Side-chain swaps in an antibody Fv against molybdenum cofactor guanylyltransferase

Target, molybdenum cofactor guanylyltransferase from Collibacillus ludicampi, possibly one domain of it: MGSPKALLPFAGRPLIAHLAERMLRLTDDVVVVTNEAERYHFLQNVRFQADLFPGQGPLAGVQAGLQQIRHEQAWVLGCDLPFVSVDILHRIGKIACEKQADAVIPYDETREYPVMAVYSKRTQQIAYELLRRRENRMRGFISVLTDRGFQIHRVSTEQFRDVDHRLLSFFNMNTPDDYRMALSLWDTFANGL

Starting Fv: VH: EVQLVESGGGLVQPGGSLRLSCAASGYTISDYAMNWVRQAPGKGLEWMGWIFNSPDYTIYADSVKGRFTFSLDTSKSTAYLQMNSLRAEDTAVYYCARGSHDGYFDYWGQGTLVTVSS VL: DIQMTQSPSSLSASVGDRVTITCKASQNIKKYLAWYQQKPGKAPKALIYSASNLVSGVPYRFSGSGSGTDFTLTISSLQPEDFATYYCQQYQSASFTFGQGTKVEIK

Here is the predicted structure of the unmutated complex.
Amino acid sequence: MGSPKALLPFAGRPLIAHLAERMLRLTDDVVVVTNEAERYHFLQNVRFQADLFPGQGPLAGVQAGLQQIRHEQAWVLGCDLPFVSVDILHRIGKIACEKQADAVIPYDETREYPVMAVYSKRTQQIAYELLRRRENRMRGFISVLTDRGFQIHRVSTEQFRDVDHRLLSFFNMNTPDDYRMALSLWDTFANGL
Amino acid sequence: EVQLVESGGGLVQPGGSLRLSCAASGYTISDYAMNWVRQAPGKGLEWMGWIFNSPDYTIYADSVKGRFTFSLDTSKSTAYLQMNSLRAEDTAVYYCARGSHDGYFDYWGQGTLVTVSS
Amino acid sequence: DIQMTQSPSSLSASVGDRVTITCKASQNIKKYLAWYQQKPGKAPKALIYSASNLVSGVPYRFSGSGSGTDFTLTISSLQPEDFATYYCQQYQSASFTFGQGTKVEIK
Repeated sequence: MGSPKALLPFAGRPLIAHLAERMLRLTDDVVVVTNEAERYHFLQNVRFQADLFPGQGPLAGVQAGLQQIRHEQAWVLGCDLPFVSVDILHRIGKIACEKQADAVIPYDETREYPVMAVYSKRTQQIAYELLRRRENRMRGFISVLTDRGFQIHRVSTEQFRDVDHRLLSFFNMNTPDDYRMALSLWDTFANGL
Repeated sequence: EVQLVESGGGLVQPGGSLRLSCAASGYTISDYAMNWVRQAPGKGLEWMGWIFNSPDYTIYADSVKGRFTFSLDTSKSTAYLQMNSLRAEDTAVYYCARGSHDGYFDYWGQGTLVTVSS
Repeated sequence: DIQMTQSPSSLSASVGDRVTITCKASQNIKKYLAWYQQKPGKAPKALIYSASNLVSGVPYRFSGSGSGTDFTLTISSLQPEDFATYYCQQYQSASFTFGQGTKVEIK
């Protein structure tokens, strides 16, 4: 793709603008991890951070963001979730706080959602070590956290159907067809976000 | 500093084809949606759709879907509107307009007139 | 598609008058509404976005208000250069729509 998915328009505004607005409803400490901060000058009330490991995928962004946050835990959100619900993010944040968790990761019958999750700041050191060895998969990161005794809580997406019946919060937009699907759903579901 | 200039308008017979150009300067064309808006003589504005970055990321209004195609040449900083199967009701001034990151159209070209007549 | 209906379709007013133009959406568009001014033979020019935010460089006599379905553009003291047609436009939906326009003429 020529431009990042973050700039794809939804009702005339870039996807990342919508996502930043939702995150700002949850916290005033929002960090956008990018090596192209100049492209996102239109975002208000966010901080920018470059990652140390360009080209190593989402784990590099997670490491950089967690290193820079001011709190002990953070929501970690990929830029490909156009329908992410503030209510669901709030719930997983509550679980993380109540369980004093190092990670709270949603799952369903087919997969986990490691970039719609909460991580403790102290997990960034493990991410750093893995990235230095070019072990950059999120599943591997979570596996190492488990092996080293970090507190990992997995939560079923089914428990969120009362606020998100279709679980659209977990819809990943990866292809142009996914974008067309997201646009077709926008008029019906975006008002609730 | 941002400037949009349309060209390629003219007289064309019904059923004919015409390609309009929108030359953009002062910004990176692939970072913003390019909208096409037309206005028939003495009538209001009609949004026709937009293109962002590539043909894979387009929206067309129903009135032009299937007959009109948007494209970009980022190396020339130019957007194109290919119009096929033209009808008399397509007679209008055609504008290109940049979609700002706040959602409104912040820069417009001067317009180019397309007349579809026998 | 979301229909945008402007009222009135036209009006005549004197320099110095307060002018009010309304725009009604067929469904909730939150505050994702823009106002444009178009003078004869010219391209439209943005005045207001997000219902009430003034575009940089637009005179302060222009203001916008409203949310949901009912929106208003106000010119507090009409000037000779404000003779134009005004359009509202929604961008809540993936398919954008304009109102039919309101022509403001000076008596």

The site joins a loop-rich stretch, Leu7 to Pro14, with nearby Arg39 and Phe42 and a mostly helical stretch, Pro176 to Asn191. Antibody residues are labelled HC (heavy chain) or LC (light chain), and unlabelled residues belong to the target. Numbering is sequential along each chain and follows no antibody scheme. All structures are models, and every statement about binding comes from a computed assessment of the interface, with nothing measured.

At the start, CDR-H2 lays HC Trp50, HC Phe52 and HC Tyr57 over a largely nonpolar surface of Leu7, Leu8, Pro9, Pro176 and Tyr179. HC Asp31 forms a salt bridge with Arg39, while the light chain hydrogen bonds to Arg13, Trp186, Asp187 and Asn191. Each mutant is built on the incumbent, the best design so far, and compared with it.

LC Ala94Ser leaves predicted binding essentially unchanged. The backbone of this CDR-L3 residue already hydrogen bonds to Asp187, and the serine hydroxyl adds a bond to the same partner. Elsewhere, LC Phe96 gains contact with Gly12 and HC Asn53 loses contact with Ser3. The added bond may do little more than replace one to water. The starting design remains the incumbent.

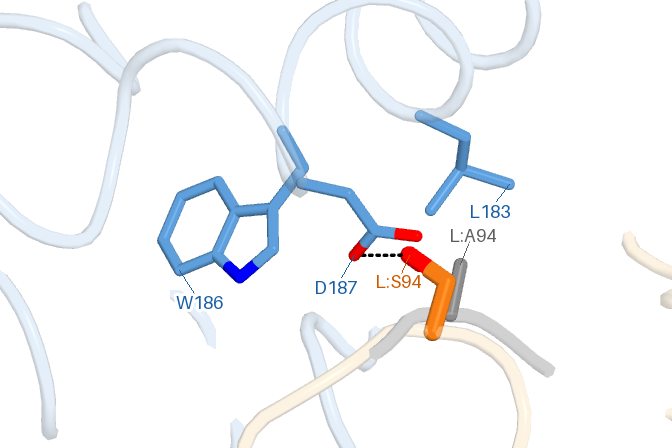
LC Ala94Ser beside Leu183, Trp186 and Asp187, with the old side chain gray, the new one orange and target residues blue. Here and below, any dashes link polar atoms that lie close in one sampled model; the discussion ignores those that don't recur across predictions.

HC Asp56Glu + HC Tyr57Arg + LC Phe96Tyr comes out far behind in the prediction, with no reliable placement on the target. In the incumbent, HC Asp56 rests against Pro176 and bonds to Arg180 through its backbone, HC Tyr57 covers Leu8, Pro176 and Tyr179, and LC Phe96 meets Ala11. Putting a charge where a ring covered nonpolar surface is a plausible cause, but the swaps cannot be judged separately. None is kept.

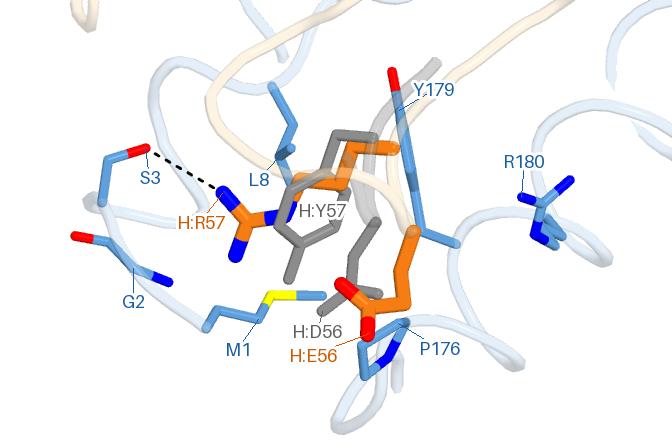
HC Tyr57Arg and HC Asp56Glu near Leu8, Pro176, Tyr179 and Arg180.

HC Asn53Val + HC Asp56Gln + LC Tyr91Met is predicted to bind much more weakly and is dropped. Before the swaps, HC Asn53 lies against Gly2 and Ser3, HC Asp56 against Pro176, and LC Tyr91 only grazes Ala11. The mutant's position is too uncertain to read new contacts from. Losing a negative charge near Arg180 or disturbing the CDR-H2 turn could contribute, though neither is isolated.

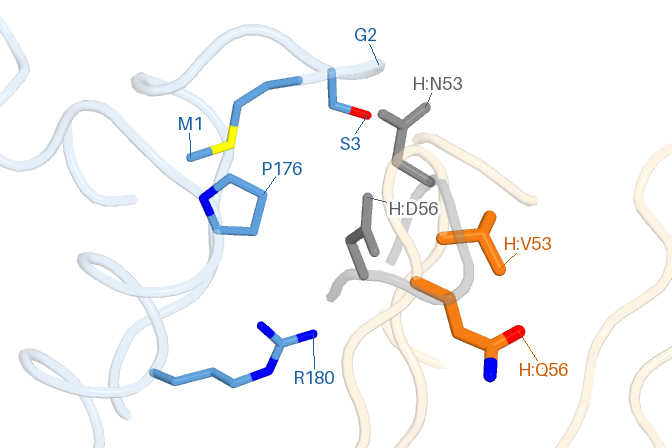
HC Asn53Val and HC Asp56Gln with Gly2, Ser3, Pro176 and Arg180.

With HC Gly103Pro, predicted binding is sharply reduced, and the incumbent stands. The glycine, in CDR-H3, only brushes Gly12 and Arg13, yet the proline version has no dependable bound arrangement. Such light contact does not explain the loss. Proline restricts the backbone and removes an amide hydrogen, so the loop may need a shape that glycine allows.

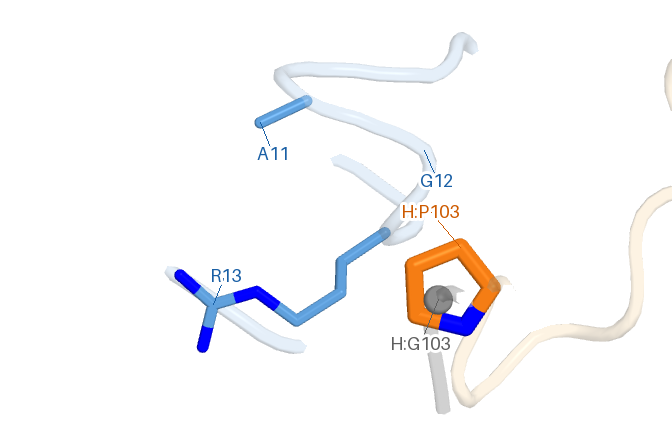
HC Gly103Pro next to Ala11, Gly12 and Arg13.

HC His101Tyr + LC Lys30Gly + LC Gln92Lys comes out ahead in the prediction and becomes the incumbent. HC Tyr101 sits against Pro14 and Phe42, as the histidine did. LC Gly30 gives up the lysine's contact with Asn191, including a hydrogen bond to its backbone. At LC position 92, a bond from the antibody backbone to Trp186 gives way to one from the lysine side chain to the backbone of Asp187. LC Tyr32 also gains contact with Ala11. A positive side chain may suit this helix end, but for now the gain belongs to the set.

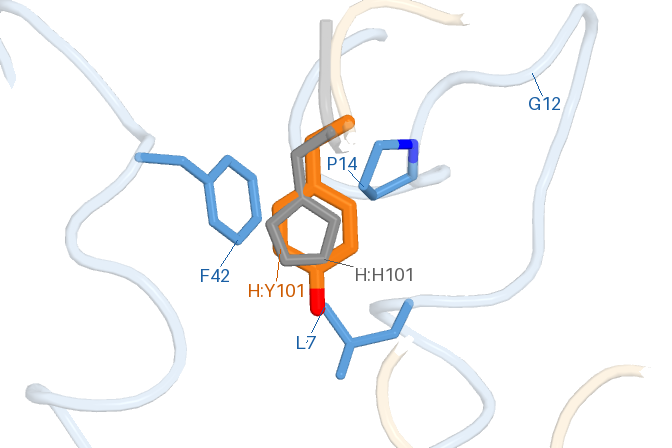
HC His101Tyr among Leu7, Gly12, Pro14 and Phe42.

HC Asp102Trp performs about as well as the incumbent in silico and is not adopted. The aspartate hardly reaches Arg13, whereas the indole lies against it. New hydrogen bonds also run from the HC Tyr101 backbone to Arg13 and between the backbones of HC Gly103 and Gly12. Tryptophan is a common partner for arginine, but these extra contacts bring no net benefit, for reasons the model leaves unclear.

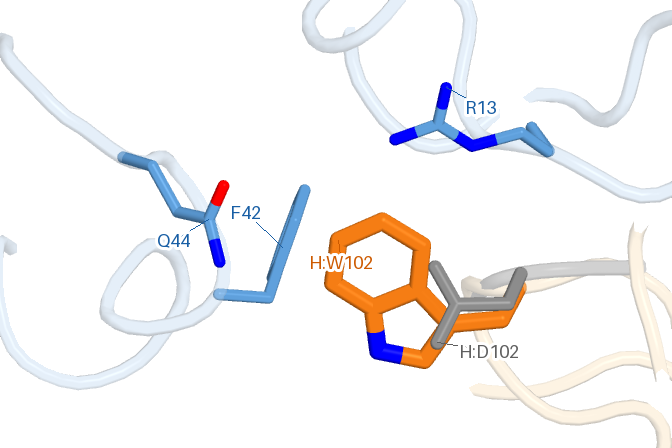
HC Asp102Trp with Arg13, Phe42 and Gln44.

Predicted binding is also unchanged for HC Asp102Asn, so the aspartate stays. Asparagine makes only glancing contact with Gly12 and Arg13. Acidic, neutral and bulky aromatic side chains all fare alike here, which suggests that the interface depends little on this charge, despite the nearby arginine.

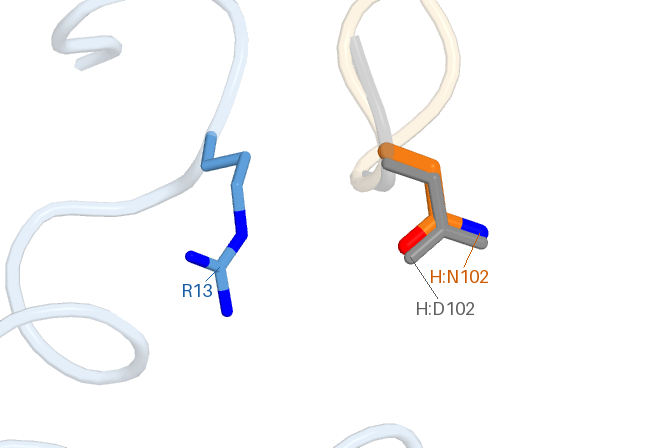
HC Asp102Asn beside Arg13.

HC Tyr57Lys + HC Ser100Gly + LC Phe96Leu underperforms badly in silico, yielding no trustworthy complex, and is set aside. The swaps remove the ring that covers Leu8, Pro176 and Tyr179, along with HC Ser100 and LC Phe96, which only skim Gly12 in the incumbent. As in the earlier mutant with a basic residue at HC position 57, lost nonpolar contact is a reasonable suspect. LC position 96 changes in both mutants too, so the blame remains open.

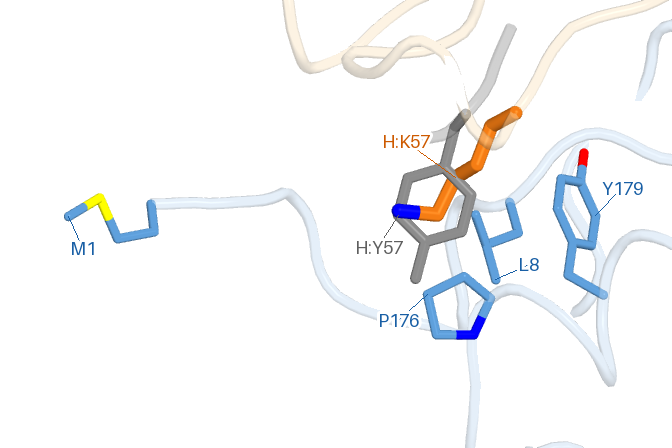
HC Tyr57Lys facing Leu8, Pro176 and Tyr179.

HC Phe52Leu is expected to reduce affinity greatly, and the phenylalanine is retained. Its ring spans Leu7, Leu8 and Pro9, and with leucine the Fv no longer docks convincingly. This single swap preserves nonpolar character, so hydrophobicity alone appears insufficient. The broad, flat face of the ring probably fits this stretch in a way that a smaller, branched side chain cannot.

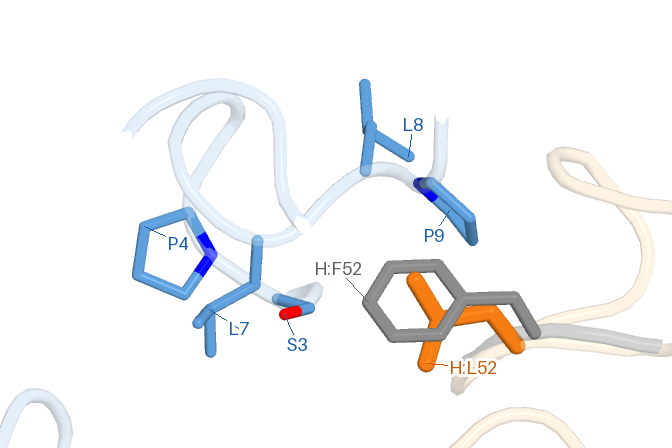
HC Phe52Leu against Leu7, Leu8 and Pro9.

LC Ala94Leu falls far behind in the prediction and is discarded. In the incumbent, the alanine sits at the edge of contact with Leu183 and Asp187, while the leucine version cannot be placed with confidence. Serine was tolerated here in the starting design, so the likely problem is size: there seems to be little room between CDR-L3 and the helix.

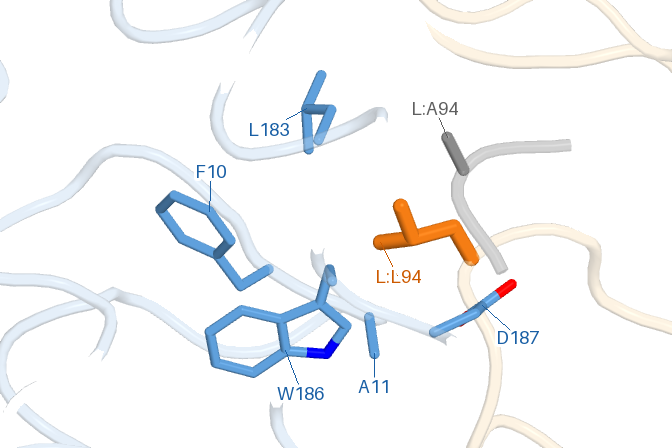
LC Ala94Leu near Ala11, Leu183, Trp186 and Asp187.

For HC Tyr57Phe + HC Ile59Phe + LC Tyr91Val, predicted binding is greatly reduced, and the incumbent holds. HC position 57 keeps its ring over the Leu8, Pro176 and Tyr179 patch but loses its hydroxyl. HC Ile59, which contacts Leu183, becomes bulkier, and LC Tyr91, lightly touching Ala11 and Gly12, becomes smaller. No credible complex emerges to separate these effects. Crowding at Leu183 and lost support for the loops are both possible.

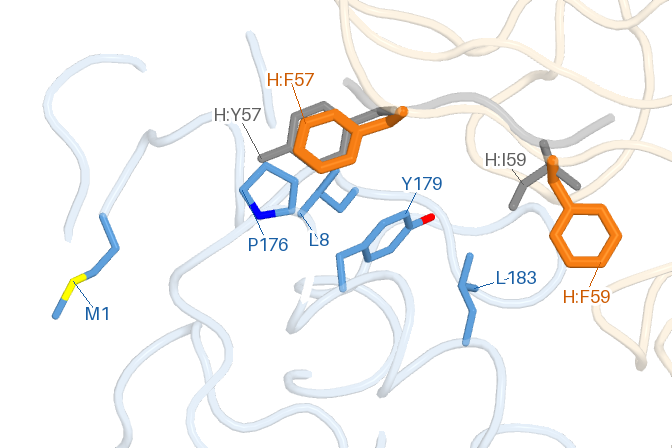
HC Tyr57Phe and HC Ile59Phe with Leu8, Pro176, Tyr179 and Leu183.

LC Lys92Arg is predicted to bind more tightly and takes over as the incumbent. Lysine offered a hydrogen bond to the Asp187 backbone. Arginine bonds to the backbones of both Trp186 and Asp187, lies against those residues and reaches Asn191 with another hydrogen bond, while its own backbone bonds to Trp186. The charge is the same, so the gain probably comes from the reach and spread of donors in the guanidinium group, well suited to the free carbonyls at a helix end.

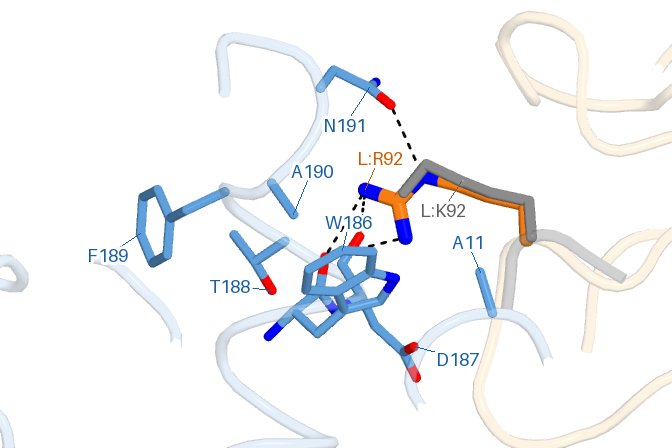
LC Lys92Arg by Trp186, Asp187, Ala190 and Asn191.

LC Arg92Gly underperforms in silico, so arginine stays. The hydrogen bonds to Trp186, Asp187 and Asn191 disappear, leaving only faint contact with Ala11, Trp186 and Asp187. This supports a real contribution from the arginine side chain in the model, although glycine may also loosen CDR-L3.

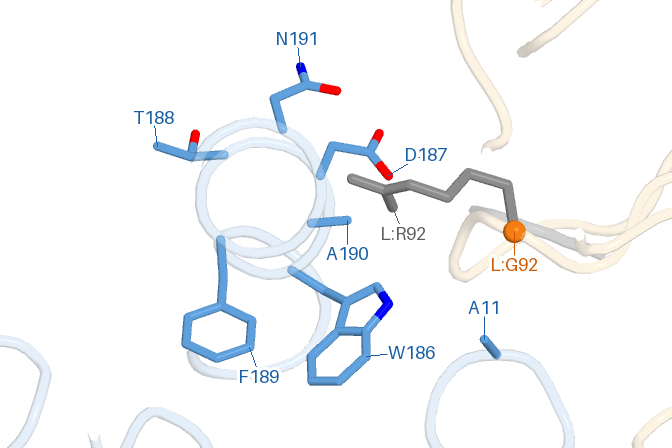
LC Arg92Gly with Ala11, Trp186, Asp187 and Asn191.

HC Tyr101His, a return to the starting residue, comes out level in the prediction. Either ring lies against Pro14 and Phe42, so the larger ring and hydroxyl of tyrosine seem to add little in this background. The incumbent keeps its tyrosine.

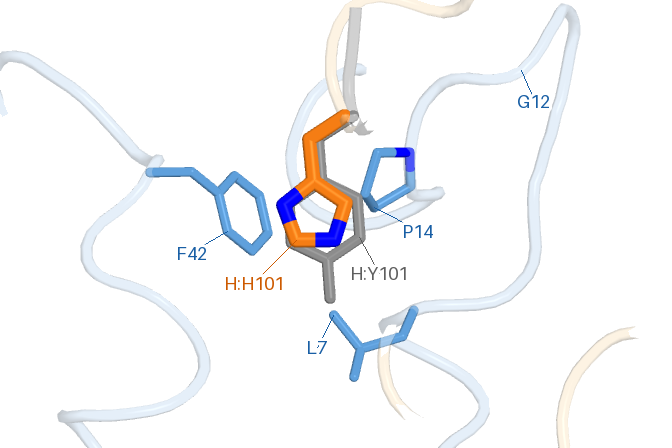
HC Tyr101His near Pro14 and Phe42.

LC Gly30Lys, another reversion, is expected to leave affinity about the same, and glycine is kept. Lysine regains its contact with Asn191 and the hydrogen bond to that backbone, where glycine has no consistent partner. Fixing a flexible side chain in place may cost as much as the bond returns. The neutral reversions point to LC position 92 as the likely source of the earlier three-swap gain, though both are tested with arginine already there.

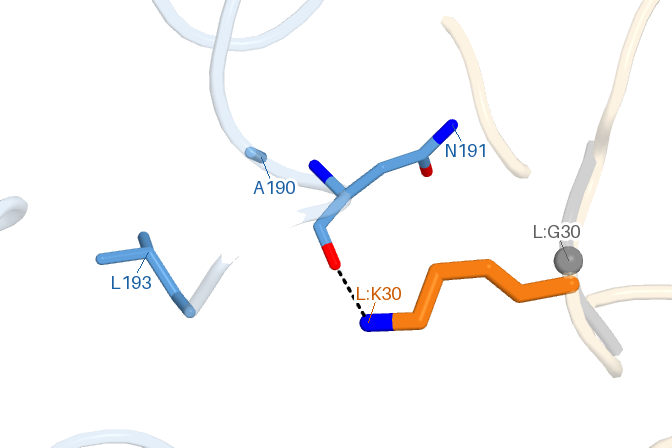
LC Gly30Lys beside Ala190, Asn191 and Leu193.

HC Ala33Ile is expected to enhance affinity and becomes the incumbent. Alanine in CDR-H1 scarcely reaches Pro9, whereas isoleucine makes firm contact with it. HC Trp50 and HC Phe52 already border this proline, so the larger nonpolar side chain probably fills a gap in an existing hydrophobic cluster.

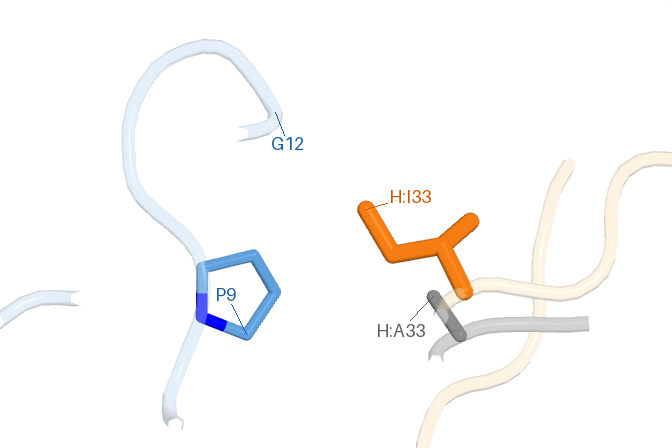
HC Ala33Ile next to Pro9 and Gly12.

The best design overall differs from the start by HC Ala33Ile + HC His101Tyr + LC Lys30Gly + LC Gln92Arg. It comes out far ahead of the starting Fv in the prediction, and its modelled interface is moderately confident.

Final Fv: VH: EVQLVESGGGLVQPGGSLRLSCAASGYTISDYIMNWVRQAPGKGLEWMGWIFNSPDYTIYADSVKGRFTFSLDTSKSTAYLQMNSLRAEDTAVYYCARGSYDGYFDYWGQGTLVTVSS VL: DIQMTQSPSSLSASVGDRVTITCKASQNIGKYLAWYQQKPGKAPKALIYSASNLVSGVPYRFSGSGSGTDFTLTISSLQPEDFATYYCQQYRSASFTFGQGTKVEIK

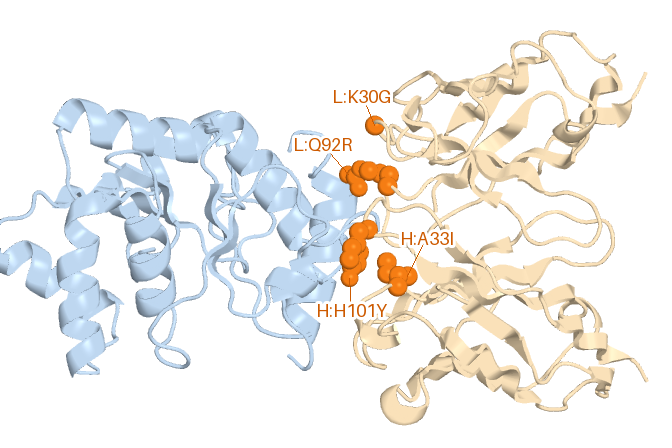
The final complex, with the target pale blue, the Fv pale orange and the side chains that differ from the start as orange spheres.

For this target, the predictions favor close nonpolar cover of Leu7, Leu8 and Pro9, with an aromatic ring at HC Phe52 and a branched aliphatic side chain at HC Ile33, alongside HC Trp50. They also favor arginine at LC position 92, donating hydrogen bonds around Trp186, Asp187 and Asn191. HC Tyr57 over Pro176 and Tyr179, HC Asp56 near Arg180 and HC Ile59 near Leu183 are prudent to keep, although they are changed only in combinations. The HC Asp31 salt bridge to Arg39 persists but is untested.

There is latitude at HC position 101, where histidine or tyrosine serves against Pro14 and Phe42, at HC position 102 and at LC position 30. Extra contacts at the latter two bring no predicted gain. LC position 94 appears to need a small side chain such as alanine or serine. The predictions argue against leucine there or at HC position 52, proline in place of HC Gly103, and stripping the side chain from LC Arg92.